Interviewer: The target is a response regulator receiver domain-containing protein from Pseudoxanthomonas: MTDARRLLLIDDEVDLLDILSDAFEIAGFEVVTAIDGQKAMACLHDGTHFDVVISDVAMPGNISGIDVAREAAALYPDARVILASGHPRAELPPLPDRVRYLPKPYRVTQLLQTINAAD

The starting minibinder is: SERKLIKAAVEVFKDNIDDLDYIINALEKMRDGKISTIDAIFEFLDVVVKYLDNKEFLRELGEVRREFEDFIDFALRLLELLKEAREKVKAQ

Predicted starting complex, target first:
């Protein structure tokens, strides 16, 4: 009850974000949501530890999901950091080695498997 | 609104009735205690993520979701709305 994994979920599609947040809360995560990169960065820096960070790559504003993933990977060495993108992996800029890529369209079961995968 | 969600679902699923049947089956199994709520919500979302480009469907789905505090109550109502949409698709 008190040891729930903490998940930062970042996506600019508010209606999807709400439904995904429900799914992960029912699955036992403590979910914090952000609708853009600026809010995501604020969440990462507010002193709260995250076990999982999931971000879309393309978001409005000047801070991309790639920027968020780099920061999360640096701040939380043990966290699972996942980037979701509609672009093939080869079309993206280089990602930090720790960041996991998830192609869109993805199944939510794939996302959960990626979260839970052994290193 | 519920009526707008039914209309959006008919438009989305008229060419993909198997996806609609899949969601309805997942929600019925949850209602009947044959699968867990967790399993049902992920089966439901596996279909929804195929239609992320349909902004009207997502908006109307989100609006109906926000009418309920409890996910199970929402899911049971959604089941009835999607069954109505399925009847309308089949009547076409």
């Amino acid at each position: 009850m008190t040891d729930a994994r903490r998940l930062l979920l970042i996506d600019d599609e508010v209606d999807l974000l709400d439904i995904l947040s429900d799914a992960f809360e029912i699955a036992g995560f403590e979910v914090v949501t952000a609708i853009d990169g600026q809010k995501a960065m604020a969440c990462l820096h507010d002193g709260t530890h995250f076990d999982v960070v999931i971000s879309d790559v393309a978001m409005p504003g000047n801070i991309s999901g790639i920027d968020v993933a780099r920061e999360a990977a640096a701040l939380y060495p043990d966290a699972r950091v996942i980037l979701a993108s509609g672009h093939p992996r080869a079309e993206l800029p280089p990602l930090p080695d720790r960041v996991r890529y998830l192609p869109k369209p993805y199944r939510v079961t794939q996302l959960l498997q990626t979260i839970n995968a052994a290193d | 609104s519920e009526r707008k969600l039914i209309k959006a679902a008919v438009e989305v699923f008229k060419d993909n009735i198997d996806d609609l049947d899949y969601i309805i089956n997942a929600l019925e199994k949850m209602r009947d205690g044959k699968i867990s709520t967790i399993d049902a919500i992920f089966e439901f979302l596996d279909v929804v993520v195929k239609y992320l480009d349909n902004k009207e469907f997502l908006r109307e789905l989100g609006e109906v979701r926000r009418e309920f505090e409890d996910f199970i109550d929402f899911a049971l109502r959604l089941l009835e709305l999607l069954k109505e949409a399925r009847e309308k698709v089949k009547a076409q």

Designer: None of these binders has been made or tested; all structures and binding effects are predictions.

Interviewer: The binder's Arg65 forms a salt bridge with the target's Asp22. Is binding predicted to improve with Arg65→Lys?

Designer: No, it is about the same. Lysine keeps the bridge, so either positive side chain seems to serve. The starting design remains the incumbent.

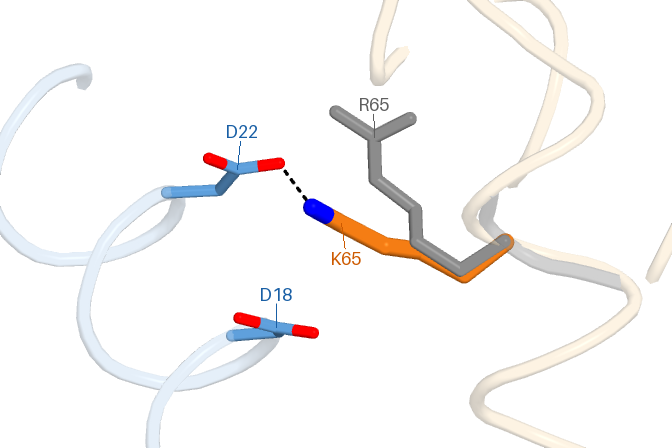
Arg65→Lys beside the target's Asp18 and Asp22, with the old side chain gray, the new one orange and target residues blue. These views use one predicted model apiece and draw its polar contacts as dashes; the text counts only contacts that most of the models share.

Interviewer: Would Ile38→Phe with Arg65→Asp be a step backward? Ile38 rests on the target's Ile26 and Ala27.

Designer: Yes, predicted binding worsens, and no reliable pose emerges. Aspartate may repel the target's Asp22, or the ring may crowd its neighbors; this candidate cannot separate the two.

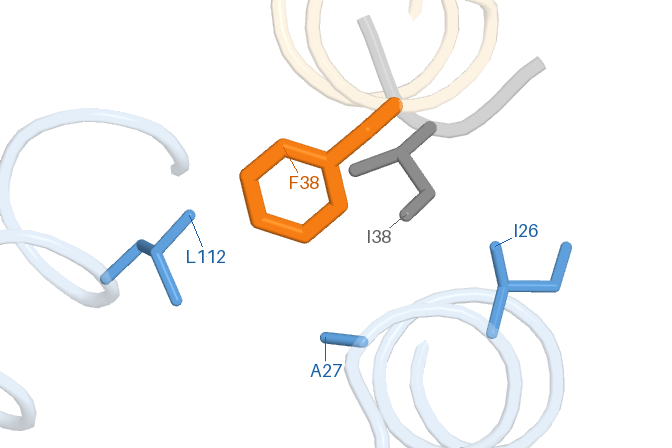
Ile38→Phe with the target's Ile26, Ala27 and Leu112.

Interviewer: Asp46 lies against the target's Arg107 and hydrogen-bonds to the backbone of Val108 and Thr109, while Arg59 grazes its Asp15. Is binding gained or reduced with Asp46→Tyr and Arg59→Leu?

Designer: Neither; the prediction is essentially unchanged, so the incumbent stays. The binder shifts, Tyr46 meets the target's Pro105 and Arg107, and the binder's Tyr22 hydrogen-bonds to Arg107. These contacts may offset the lost backbone bonds.

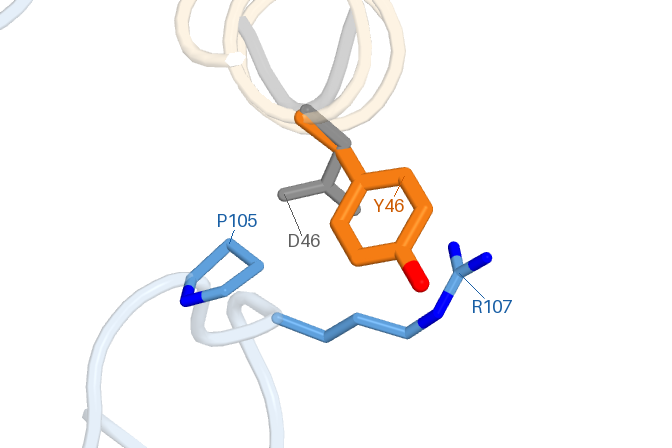
Asp46→Tyr near the target's Pro105 and Arg107, with the old binder laid onto the new pose.

Interviewer: Phe42 touches the target's Ala23, Ala27, Val108 and Leu112, and Phe71 touches its Ile26. Where does a candidate with Phe42→Gly, Arg59→Lys and Phe71→Asn land relative to the incumbent?

Designer: Below it in predicted binding, with no dependable pose. Removing both rings probably strips away hydrophobic contact, though no single replacement can be blamed.

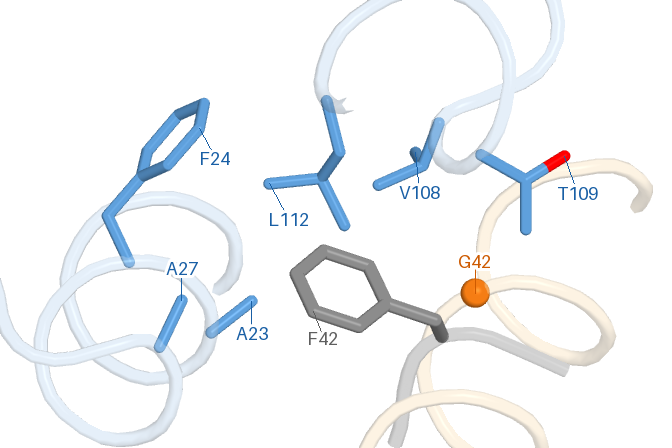
Phe42→Gly with the target's Ala23, Phe24, Ala27, Val108, Thr109 and Leu112.

Interviewer: Does Arg59→Tyr alone, replacing that light touch on the target's Asp15, give better binding?

Designer: Yes, better in the prediction, and it becomes the incumbent. Tyr59 has no lasting target contact. Elsewhere, Phe42 gains the target's Phe24 and Thr109, while Ile38, Leu58 and Leu61 lose contacts. Any benefit appears indirect.

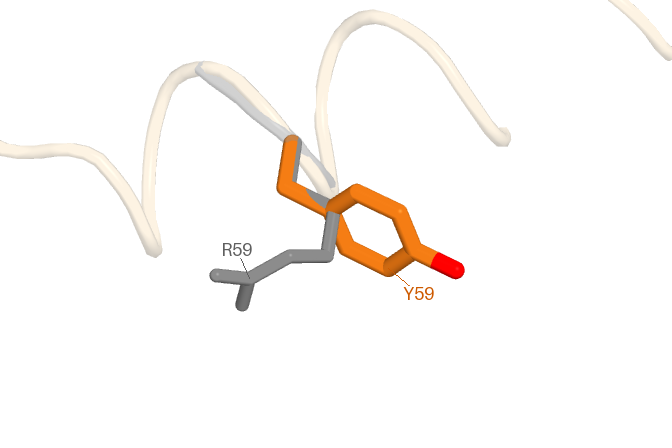
Arg59→Tyr, with the old binder laid onto the new pose and no target residue close enough to draw.

Interviewer: Glu43 brushes the target's Thr109, and Leu45 sits against its Ile19 and Val108. Would Glu43→Asn with Leu45→Tyr set the binder back?

Designer: No, it is a predicted step forward, and both replacements are kept. Tyr45 lies along the target's Ile19, Asp22 and Ala23 and hydrogen-bonds to Asp22, while Asn43 still only brushes Thr109. A ring with a polar tip plausibly suits this mixed greasy and acidic patch, although the pair shares the result.

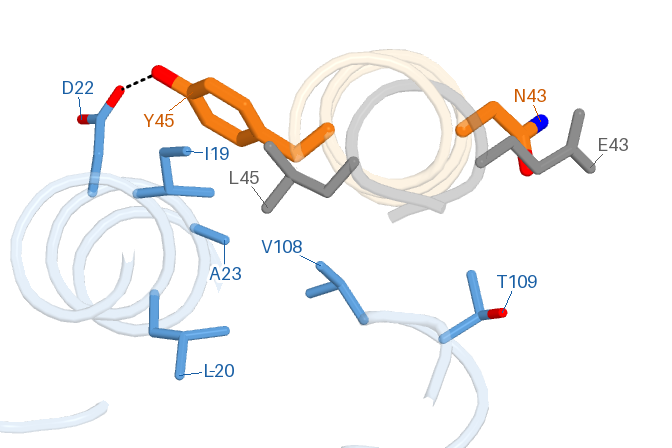
Leu45→Tyr and Glu43→Asn with the target's Ile19, Leu20, Asp22, Ala23, Val108 and Thr109.

Interviewer: Lys55 forms salt bridges with the target's Glu13 and Asp15, and Leu81 has no regular target contact. Do Asn43→Asp, Lys55→Arg and Leu81→Ile gain or reduce binding?

Designer: They reduce it, as modelled. Arg55 loses the bridges and merely skims Asp15; Asp43 and Ile81 hold no contact. The bridges are the likeliest cause, but the replacements are entangled.

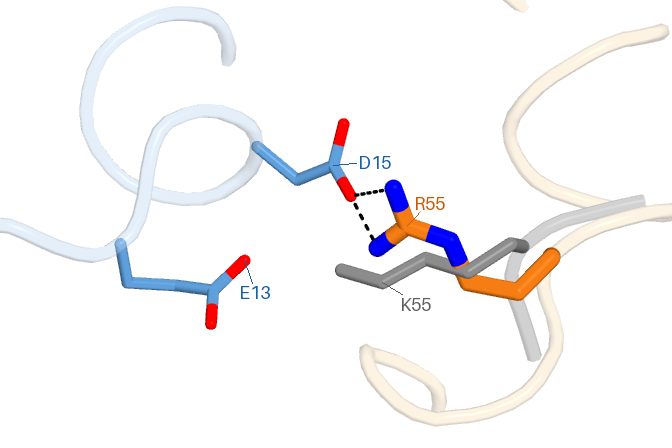
Lys55→Arg with the target's Glu13 and Asp15.

Interviewer: Asp46 now also hydrogen-bonds to the side chain of the target's Thr109. Leu52 touches the target's Asp15 and Leu16, and Arg65 pairs with its Asp22. Where do Asp46→Phe, Leu52→Asp and Arg65→Asn together land?

Designer: Far below the incumbent in predicted binding, without a trustworthy pose. Phenylalanine cannot make those hydrogen bonds, Asp52 brings negative charge toward an acidic patch, and asparagine cannot form a salt bridge. Each could contribute.

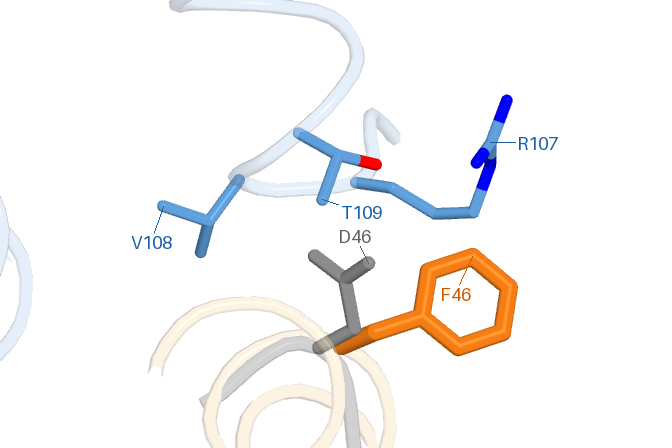
Asp46→Phe with the target's Arg107, Val108 and Thr109, the variant laid onto the earlier design's pose.

Interviewer: Does the binder do better with Ile38→Met and Asp46→Leu? Ile38 currently touches only the target's Ala27, and Asp46 holds its hydrogen bonds.

Designer: No, it is predicted to bind worse. The pose moves: Met38 reaches the target's Phe24, Ala27 and Val108, Leu46 meets Pro105 and Arg107, and the binder's Phe42 loses Phe24 and Ala27. The new contacts apparently fail to repay the lost packing and hydrogen bonds.

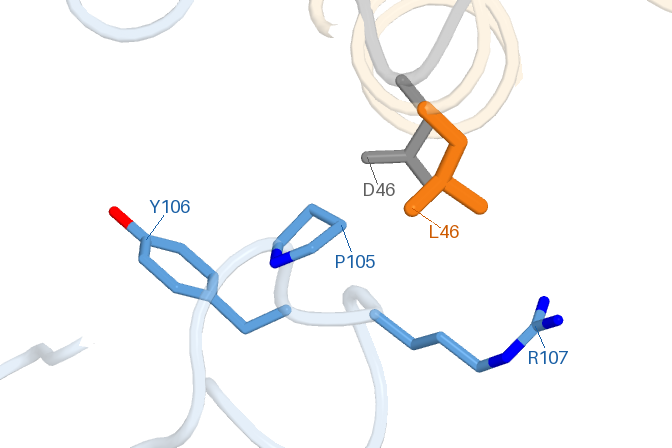
Asp46→Leu near the target's Pro105, Tyr106 and Arg107, with the old binder laid onto the new pose.

Interviewer: Would Lys55→Arg by itself be a step backward, at the residue bridging to the target's Glu13 and Asp15?

Designer: Yes, computed binding worsens. The bridges again give way to a faint touch on Asp15. The charge is unchanged, so arginine's longer, broader side chain probably fits this pose less well.

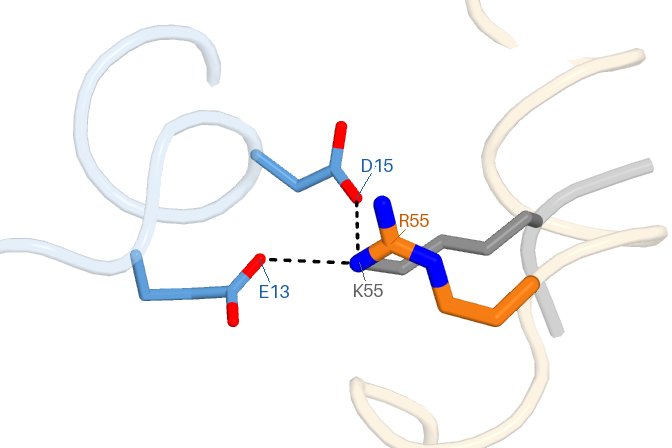
Lys55→Arg beside the target's Glu13 and Asp15.

Interviewer: Is binding gained or reduced with Ile38→Val, Tyr45→Phe and Leu52→Ser? The old residues meet the target at Ala27, around Asp22, and at Asp15 and Leu16, respectively.

Designer: Greatly reduced, the prediction says. Phe45, lacking the hydroxyl, leaves the target's Asp22 and lies against Ile19, Leu20 and Val108. Ser52 hardly reaches Leu16, and Val38 moves to Ile26. Both the missing hydrogen bond and the smaller side chains may matter.

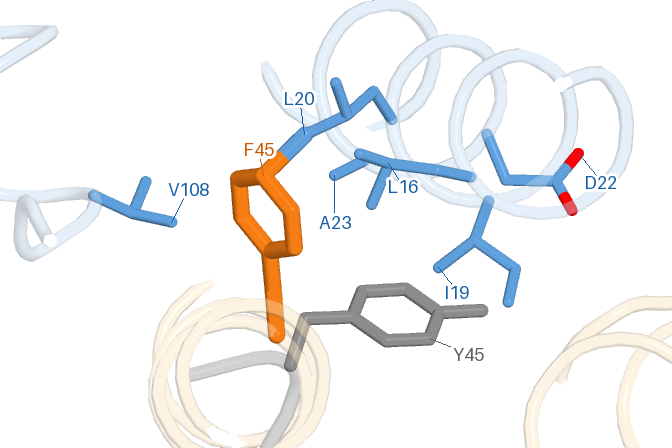
Tyr45→Phe with the target's Leu16, Ile19, Leu20, Asp22, Ala23 and Val108.

Interviewer: The binder's Leu27 and Tyr59 have no persistent target contact, and Asn43 grazes the target's Thr109. Where does a candidate with Leu27→Phe, Asn43→Asp and Tyr59→Arg land?

Designer: Above the incumbent in predicted binding, so all three carry forward. None of the new residues holds a target contact, but Asp46 gains a salt bridge with the target's Arg107, and Val49 meets Val108. The contacts don't reveal which replacement helps, and restoring Arg59 shows that tyrosine there is dispensable in this combination.

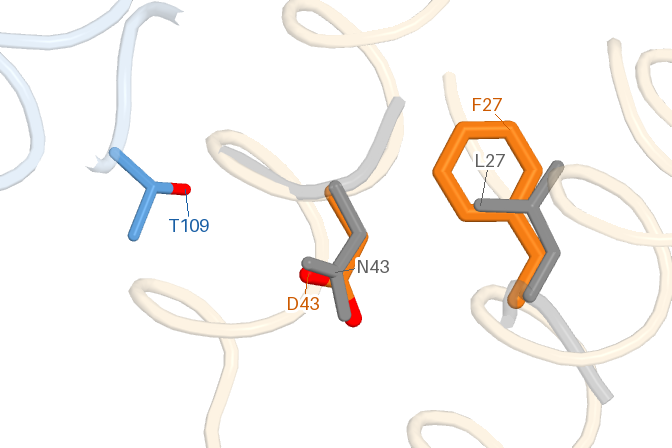
Asn43→Asp and Leu27→Phe, with the target's Thr109.

Interviewer: The binder's Asp39 also lacks a stable target contact. Does Asp39→Ser improve binding?

Designer: No, it is predicted to be worse. Serine makes no contact either, and the binder's Ile41 loses the target's Asp22. That small change does little to explain the result.

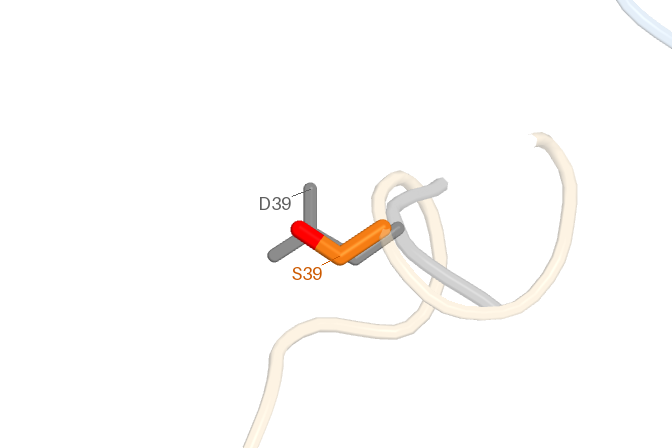
Asp39→Ser, with no target residue near enough to draw.

Interviewer: In this incumbent, Lys55 still bridges to the target's Glu13 and Asp15. Would Lys55→Arg be a setback here?

Designer: Yes, modelled binding falls. Arginine only skims Asp15, again suggesting that this pose suits lysine's shape.

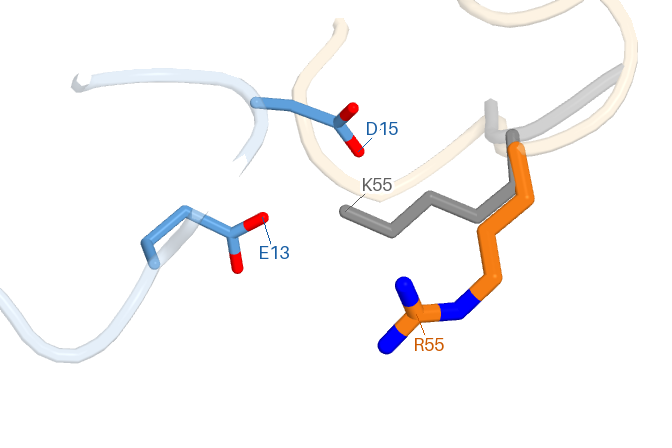
Lys55→Arg near the target's Glu13 and Asp15.

Interviewer: Phe42 nestles among the target's Ala23, Phe24, Ala27, Val108 and Leu112. Is binding gained or reduced when Phe42→Asp accompanies Lys55→Arg?

Designer: Neither; predicted binding is about level, and the incumbent stays. The binder repositions so that Asp42 bridges to the target's Arg107 and hydrogen-bonds to Thr109 and the backbone of Val108 and Thr109, the role Asp46 has in the incumbent. Arg55 pairs with the target's Glu13, while Tyr45 loses Asp22. This different arrangement seems to compensate for the missing ring.

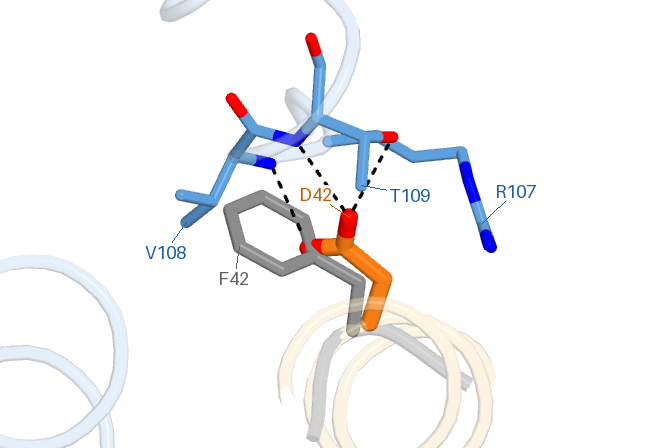
Phe42→Asp with the target's Arg107, Val108 and Thr109, the old binder laid onto the new pose.

Interviewer: Tyr45 covers the target's Ile19 and Ala23 and hydrogen-bonds to Asp22. Where does Tyr45→Ile alone land?

Designer: Far below the incumbent, by prediction. Ile45 contacts the target's Ile19, Leu20 and Val108 without bonding to Asp22. Phe42 loses the target's Phe24 and Ala27, and Asp46 loses its bond to the Thr109 backbone. Tyrosine therefore seems to help seat the whole helix.

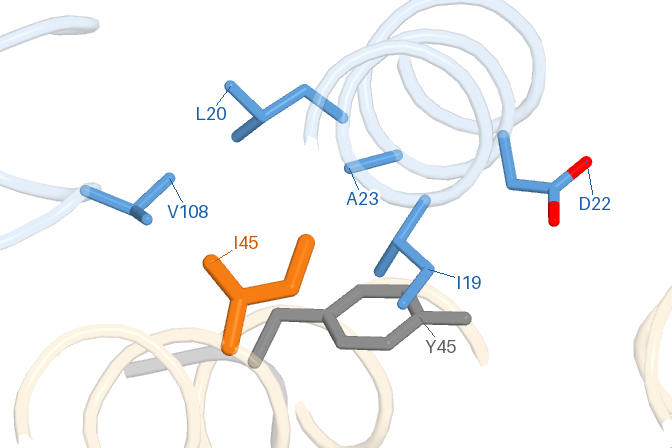
Tyr45→Ile with the target's Ile19, Leu20, Asp22, Ala23 and Val108.

Interviewer: Is binding better with Arg3→Lys and Phe42→Asp? Arg3 has no settled target contact, while Phe42 occupies its hydrophobic patch.

Designer: No, the prediction is about the same, and neither is kept. Lys3 makes no contact. The pose shifts as before, with Asp42 engaging the target's Arg107, Val108 and Thr109. That recurrence points to Asp42 as the cause of the move.

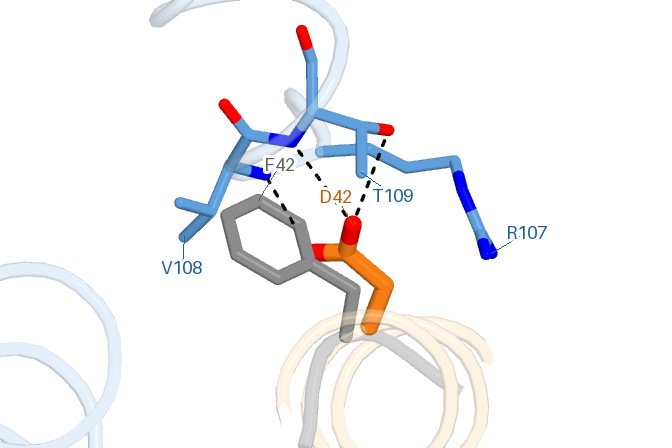
Phe42→Asp beside the target's Arg107, Val108 and Thr109, with the old binder laid onto the new pose.

Interviewer: Tyr45 bonds to the target's Asp22, and Val49 touches its Ile19 and Val108. Would Tyr45→Leu with Val49→Tyr be a step backward?

Designer: Yes, expected binding worsens. In a shifted pose, Leu45 meets the target's Ile19 and Val108, and Tyr49 meets Leu16 and Val108. The Asp22 bond is gone, and a tyrosine one turn along the helix apparently cannot make up for it.

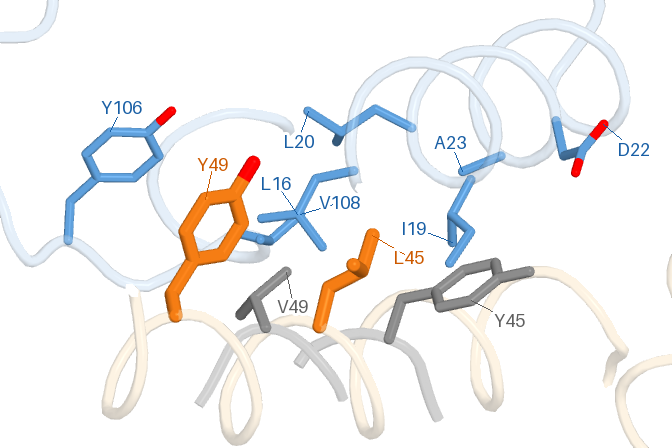
Tyr45→Leu and Val49→Tyr with the target's Leu16, Ile19, Leu20, Asp22, Ala23, Tyr106 and Val108.

Interviewer: Which design comes out best overall?

Designer: The incumbent carrying Leu27→Phe, Glu43→Asp and Leu45→Tyr relative to the start. It is predicted to bind far better than the starting design, with a confidently modelled interface.

Its sequence is: SERKLIKAAVEVFKDNIDDLDYIINAFEKMRDGKISTIDAIFDFYDVVVKYLDNKEFLRELGEVRREFEDFIDFALRLLELLKEAREKVKAQ

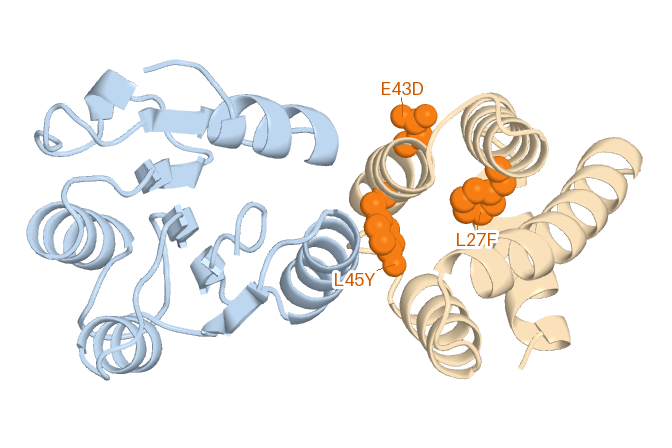
The whole final complex, with the target pale blue, the binder pale orange and side chains that differ from the start as orange spheres.

Interviewer: What does this target want from a binder?

Designer: The predictions favor a helix laying hydrophobic side chains, here Ile38, Ile41, Phe42, Val48 and Val49, across the target's Ile19, Ala23, Phe24, Ile26, Ala27, Val108 and Leu112. Binder position 45 favors tyrosine, combining packing with a hydrogen bond to the target's Asp22. An aspartate at 46 suits the target's Arg107 and the backbone of Val108 and Thr109; one at 42 can fill that role in another pose, without a gain.

Around this core, they favor lysine at binder position 55 for the target's Glu13 and Asp15, a positive residue at 65 for its Asp22, and leucine at 52 against its Leu16, though 52 never changes alone. They argue against purely hydrophobic replacements for Tyr45, arginine at 55 in this pose, and removing several anchoring side chains at once. Even positions without target contacts, such as Asp39, need care, because changing them can lower predicted binding.